# Mutations in a minibinder against a WXG100 family protein

The target was a WXG100 family type VII secretion target from Planctomycetota, possibly a single domain of it: MAIKLGPIQDAENRIKRDFTEFSRLWSEVRQDWLDDRCRQFEQQHLTTIGPSLSRVSAALQEFCDVIRRADEALKDDAGSPDRLE

The starting design was a 93-residue minibinder: SNYFREEEDEDGNRTVVARVYLGEDENGNPIIYELAGTLEDLVLTLRSAAYANGQVFSSELIYELDEKEAKADFDIFARAAREIYEALVAAAQ

The predicted pose of the binder on its target:
Amino acid sequence: MAIKLGPIQDAENRIKRDFTEFSRLWSEVRQDWLDDRCRQFEQQHLTTIGPSLSRVSAALQEFCDVIRRADEALKDDAGSPDRLE
Amino acid sequence: SNYFREEEDEDGNRTVVARVYLGEDENGNPIIYELAGTLEDLVLTLRSAAYANGQVFSSELIYELDEKEAKADFDIFARAAREIYEALVAAAQ
Repeated sequence: MAIKLGPIQDAENRIKRDFTEFSRLWSEVRQDWLDDRCRQFEQQHLTTIGPSLSRVSAALQEFCDVIRRADEALKDDAGSPDRLE
Repeated sequence: SNYFREEEDEDGNRTVVARVYLGEDENGNPIIYELAGTLEDLVLTLRSAAYANGQVFSSELIYELDEKEAKADFDIFARAAREIYEALVAAAQ
């Protein structure tokens, strides 16, 4: 059975959406919940989480890139025996 | 074959691997997508690979982190790897 890239793109979009949703949700929460506990939580956990999400997102973008290059190689092979990409 | 594993050893070293077999191309070459991470001595290595058309395409990111960053990065990446693994396995059915 030939596998299309659509389900892979769906998985990637879900991961990106979860990241975006977490960031949006936190922005809403901090607007309504600002006290010493929120500031401590933000400082100890969320200041680290932003950079952490960025590094993981970069890794997921690299995964998307290798998949895209692999997909392009499959398409190019149909028209050319040259495998240099 | 499909493979997902997340482990932590006695020294606190952590690994996660998600590898999905997606079938074969027109020439019988396997199509495999792999996402992996290791955390060892606060060094996080995040690796991506795709096998297609008899070729391998890969990327590797390496970060030196503090203890809090390392835990957060690995936990988030491992979750992402599991979700991607499950989605790709479902798509291959």

The site was largely helical. The binder's strands lay against target Ala59, Phe63, Val66, Ile67, Ala70 and Leu74, while its helix met target Leu53, Val56 and Leu60 and formed salt bridges with Arg55 and Asp18. All structures and binding outcomes described here came from computation, not experiment.

## Tyr33→Lys and Leu61→Gly

Tyr33→Lys with Leu61→Gly was predicted to diminish binding sharply, and no reliable complex emerged. On the binder's strands, Tyr33 had rested on target Phe63 and Ile67, and Leu61 on Ala58, Ala59 and Glu62. A charge probably suited the first, hydrophobic patch poorly, and glycine may have destabilized its strand.

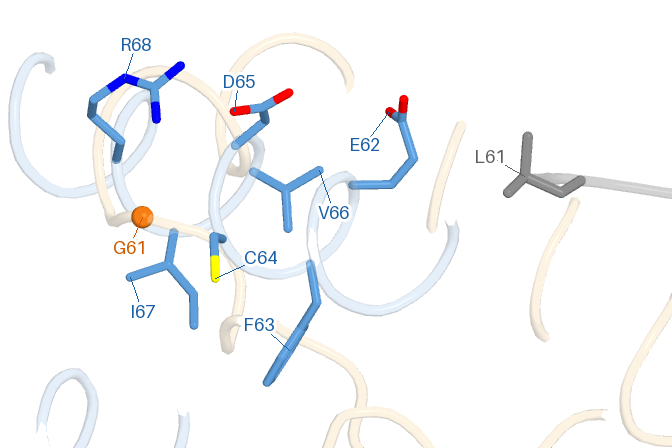
Leu61→Gly overlaid on the earlier pose near target Glu62, Phe63 and Val66, with the old side chain gray, the new orange and target residues blue. The close-ups each come from a single predicted structure, whose polar contacts are dashed; only those that persist from model to model count as bonds in the text.

## Leu22→Tyr and Asp73→Thr

The mutant combining Leu22→Tyr and Asp73→Thr was predicted to bind more tightly and became the best design so far. Strand residue Leu22 had only grazed target Met1, whereas tyrosine covered Met1, Ala2 and Ile3. In the helix, threonine gave up aspartate's salt bridge to target Arg55 but packed against and hydrogen-bonded to both Ser52 and Arg55. Either mutation could have supplied the gain.

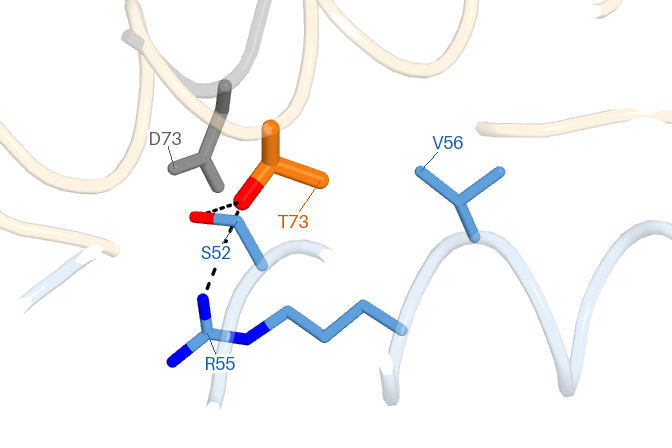
Asp73→Thr beside target Ser52, Arg55 and Val56.

## Leu65→Phe and Ala87→Leu

Together, Leu65→Phe and Ala87→Leu were predicted to diminish binding. Loop position 65 still touched target Arg55, and Leu87 in the helix pressed more closely on target Pro7. However, binder Thr73 lost its hydrogen bond to Arg55 and binder Ile84 shifted from target Ala11 to Phe63, suggesting that the added bulk displaced the helix.

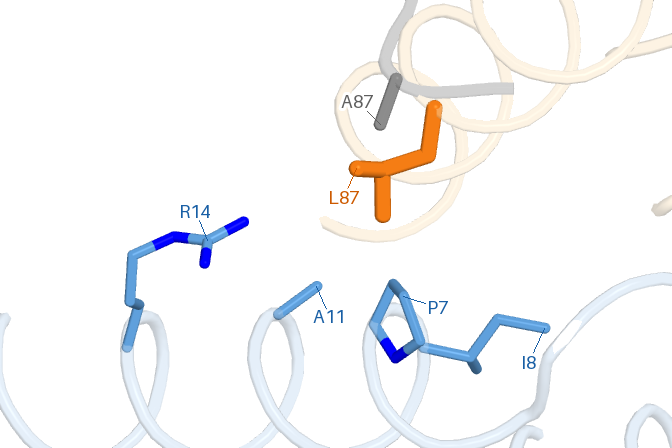
Ala87→Leu near target Pro7, Ile8, Ala11 and Arg14.

## Ser58→Lys and Tyr63→Asp

With Ser58→Lys and Tyr63→Asp, the binder was predicted to bind far more weakly, and its placement was uncertain. Ser58 had been marginal to the interface, while Tyr63, on the same strand, had lain against target Arg55. Aspartate, although opposite in charge to arginine, probably could not replace that broad aromatic surface.

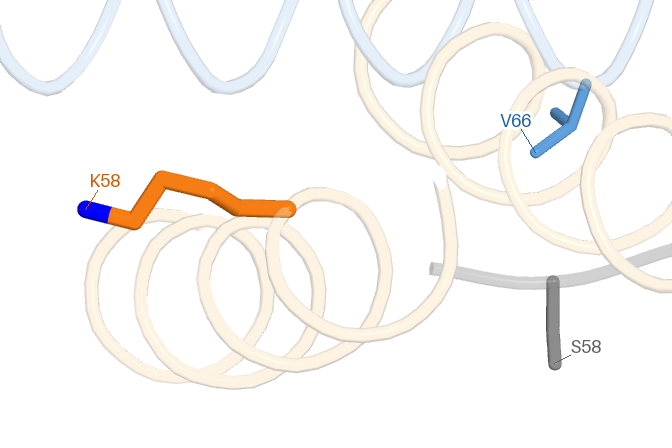
Ser58→Lys superimposed on the earlier pose beside target Val66.

## Asp25→Asn and Tyr33→Leu

Asp25→Asn and Tyr33→Leu were predicted to boost binding, and both were carried forward. On the strands, Asn25 drew away from target Leu74, while Leu33 kept tyrosine's contacts with target Ile3, Phe63 and Ile67, so this patch did not appear to need a ring. Binder Tyr22 and Asn53 gained hydrogen bonds to the target backbone at Lys4 and Ala73, respectively, perhaps outweighing contacts lost along the binder's helix.

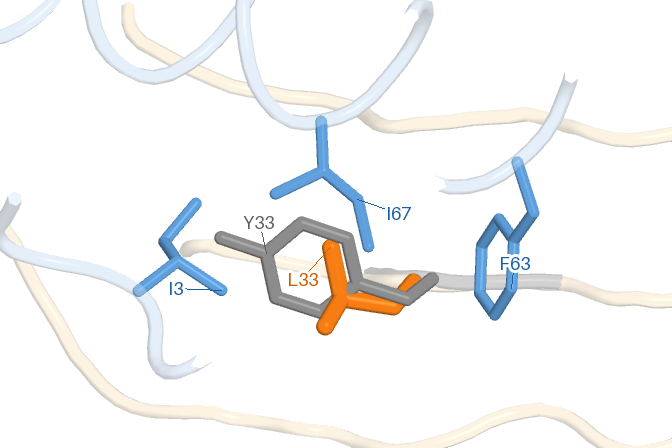
Tyr33→Leu among target Ile3, Phe63 and Ile67.

## Phe57→Tyr and Ile84→Val

Pairing Phe57→Tyr with Ile84→Val left predicted binding essentially unchanged, and neither was kept. The strand tyrosine retained target Arg69 and Ala70 but lost Ala73. The shorter helix valine retained target Ile8 and exchanged Ala11 and Leu60 for Phe63. These conservative substitutions seemed mostly to redistribute packing.

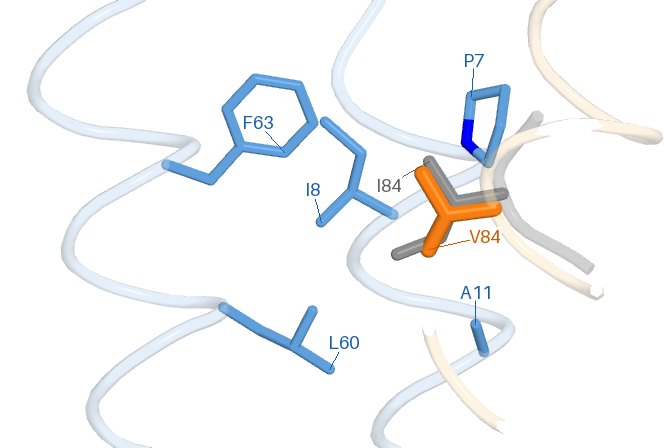
Ile84→Val near target Ile8, Ala11, Leu60 and Phe63.

## Tyr22→Trp and Ile31→Phe

The Tyr22→Trp, Ile31→Phe mutant was predicted to bind much more weakly. Both strand positions still touched target Ile3, and Phe31 kept Leu74 and added Met1. Tryptophan lacked tyrosine's hydroxyl, and the hydrogen bond to the target's Lys4 backbone disappeared. That loss may have contributed, but the contacts did not fully explain so large a drop.

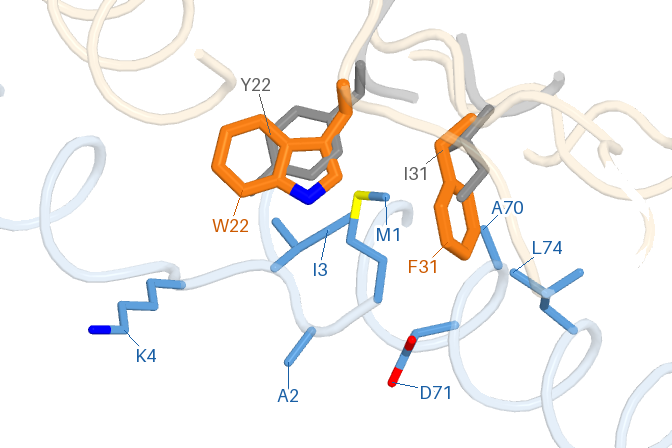
Ile31→Phe and Tyr22→Trp near target Met1, Ile3, Lys4 and Leu74.

## Asn53→His and Phe77→Tyr

Introducing Asn53→His and Phe77→Tyr was predicted to diminish binding severely, with no dependable docking arrangement. Loop residue Asn53 had hydrogen-bonded to the target's Ala73 backbone, and helix residue Phe77 had sat on target Val56 and Ala59. Histidine may have broken that bond, or the tyrosine hydroxyl may have been buried without a partner.

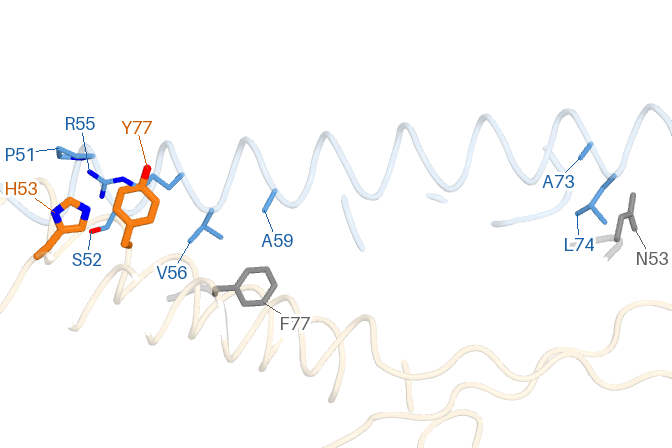
Asn53→His and Phe77→Tyr overlaid on the earlier pose near target Val56, Ala59, Ala73 and Leu74.

## Ala49→Pro and Glu69→Lys

A binder carrying Ala49→Pro and Glu69→Lys was predicted to bind far more weakly and could not be positioned with confidence. Ala49 had made little target contact, but proline tends to disrupt a strand. In the helix, Glu69 had formed a salt bridge with target Arg55, which lysine would be expected to repel.

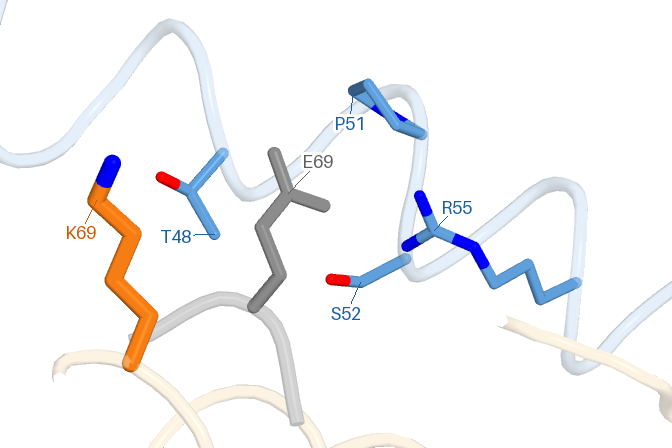
Glu69→Lys superimposed on the earlier pose near target Thr48, Ser52 and Arg55.

## Ala87→Gly and Leu88→Phe

Ala87→Gly with Leu88→Phe was predicted to boost binding, giving a new best design so far. Near the helix end, glycine largely withdrew from target Pro7, while position 88 went from touching Pro7 and Phe63 to covering Pro7 and Ile8. Binder Tyr22 gained a backbone partner in target Ala2, and binder Ala80 regained target Leu60. Glycine may have made room for the ring to settle on this nonpolar surface.

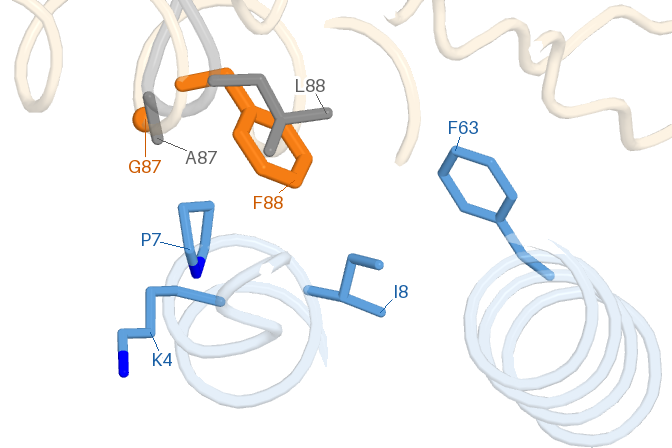
Leu88→Phe and Ala87→Gly near target Pro7, Ile8 and Phe63.

## Ile31→Val and Ser58→Arg

Predicted binding held steady with Ile31→Val and Ser58→Arg, which were not adopted. On the strands, valine preserved the contacts with target Ile3 and Leu74, and arginine, like serine, only skimmed target Val66 and Arg69. This tolerance of positive charge at 58 suggested that Tyr63→Asp had been the costlier partner of Ser58→Lys.

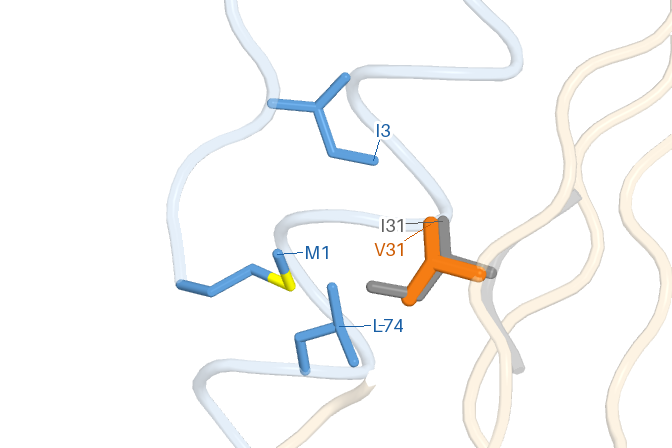
Ile31→Val beside target Met1, Ile3 and Leu74.

## Leu35→Phe and Ser58→Ala

The combination of Leu35→Phe and Ser58→Ala was predicted to bind about as tightly, so the best design so far stood. Position 58 remained peripheral. Strand residue Phe35 reached beyond target Phe63 to Ala59 and Leu60, but binder Ala80 and Ile84 lost Leu60. The ring apparently took over surface that the helix had already covered.

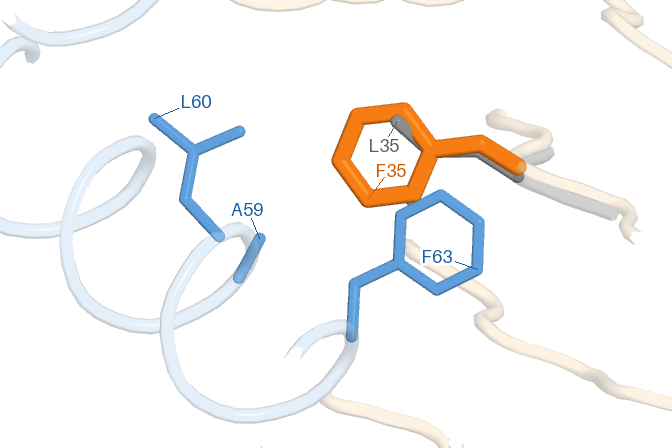
Leu35→Phe against target Ala59, Leu60 and Phe63.

## Ala50→Asn and Glu83→Lys

Ala50→Asn and Glu83→Lys were predicted to diminish binding greatly, leaving no trustworthy model of the complex. Strand residue Ala50 had lightly faced target Val66, Ile67 and Ala70, probably a poor setting for a polar amide. In the helix, lysine placed a like charge where Glu83 had paired with target Arg14.

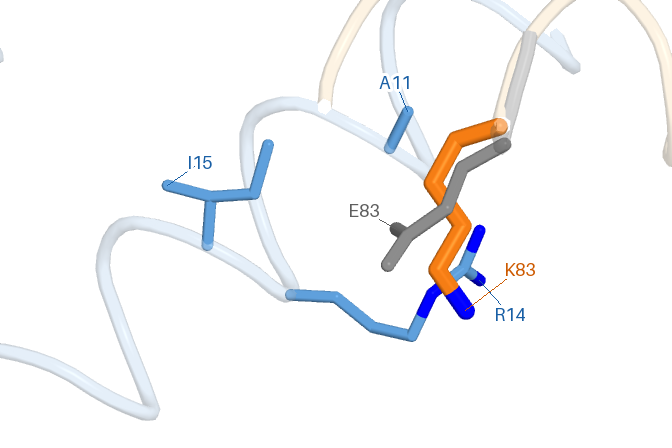
Glu83→Lys overlaid on the earlier pose near target Ala11, Arg14 and Ile15.

## Phe57→Val and Ile76→Trp

The mutant with Phe57→Val and Ile76→Trp was predicted to bind more weakly. Strand residue Val57 touched target Val66 instead of Ala73, and the bond from binder Asn53 to Ala73 vanished. Helix residue Trp76 reached target Ile15 and Ile49 but left Ser52 and Val56, and binder Phe77 also lost Val56. Either size change may have loosened the fit.

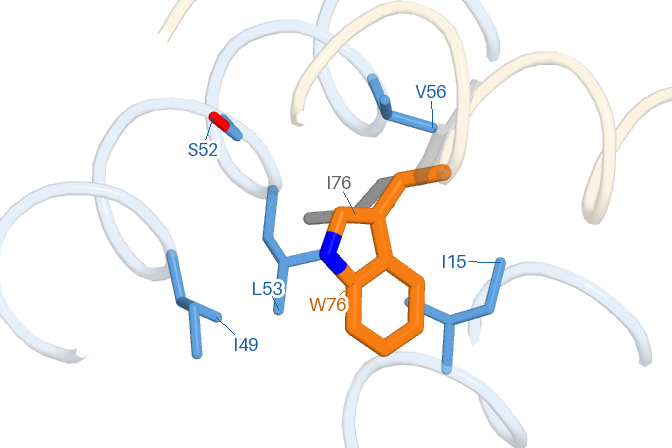
Ile76→Trp among target Ile15, Ile49, Leu53 and Val56.

## Ser58→Val and Ala80→Lys

Ser58→Val with Ala80→Lys was predicted to diminish binding. Position 58 again made little contact. In the helix, Ala80 had nestled against target Leu60, whereas lysine lay on Ile15 and Val56 with its charge near target Arg14. Binder Arg79 also lost its salt bridge to target Asp18, making the lysine the likelier cause.

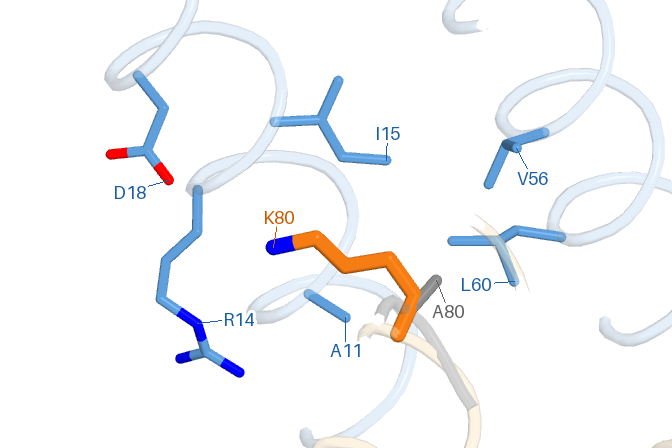
Ala80→Lys near target Arg14, Ile15, Asp18, Val56 and Leu60.

## Leu61→Glu and Leu65→Gln

Leu61→Glu and Leu65→Gln had little net effect on predicted binding and were not retained. Glu61 abandoned leucine's strand packing and approached the like charge of target Glu62. Loop residue Gln65 hydrogen-bonded to target Arg55, although binder Glu69 lost its salt bridge there. New polar contacts may have compensated, so neither Leu61 nor that bridge appeared indispensable.

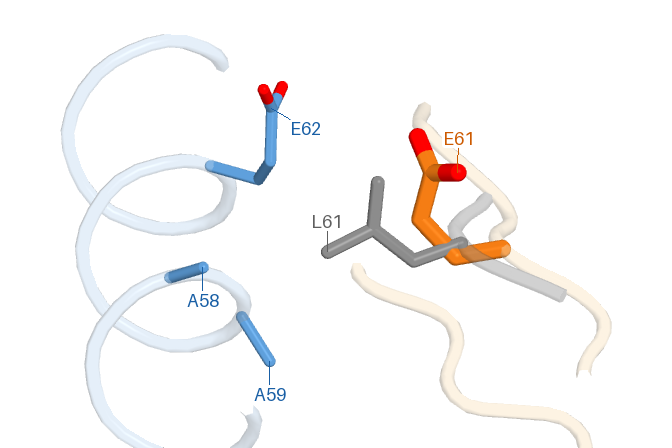
Leu61→Glu beside target Ala58, Ala59 and Glu62.

## The resulting design

The best design overall carried Leu22→Tyr, Asp25→Asn, Tyr33→Leu, Asp73→Thr, Ala87→Gly and Leu88→Phe. It was predicted to bind far more tightly than the starting design, with a confidently modelled interface.

Its sequence was: SNYFREEEDEDGNRTVVARVYYGENENGNPIILELAGTLEDLVLTLRSAAYANGQVFSSELIYELDEKEAKATFDIFARAAREIYEGFVAAAQ

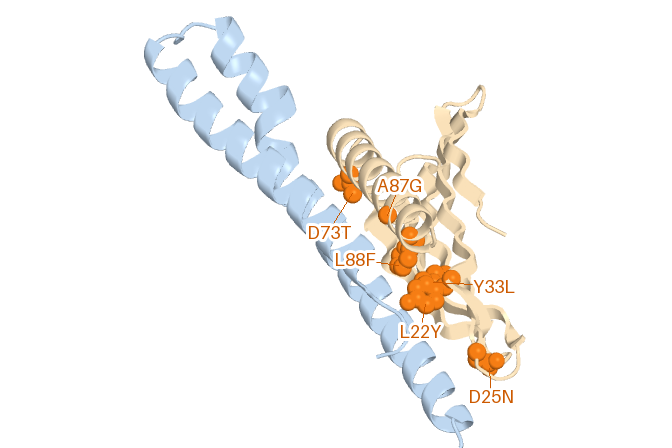
The final complex, with the target pale blue, the binder pale orange and side chains differing from the start as orange spheres.

## What the target favored

Because mutations came in pairs, individual preferences remained inferences. The predictions favored nonpolar coverage of the target's helices: binder Leu33 and Leu35 on Phe63, Phe57 on Ala70, Ile76 and Phe77 on Val56, a small Ala80 and Ile84 on Leu60, and Phe88, beside Gly87, on Pro7 and Ile8.

Around that core, they favored binder Tyr22 and Asn53 hydrogen-bonding to the target backbone, Tyr63 and Thr73 against target Arg55, and complementary charges from binder Glu69, Arg79 and Glu83 toward target Arg55, Asp18 and Arg14. Binder position 58 appeared permissive.

The predictions argued against lysine near the target's arginines or hydrophobic patch, against proline or glycine within strands, and against extra bulk at binder positions 22, 31, 76 and 87, where larger side chains came with lost contacts.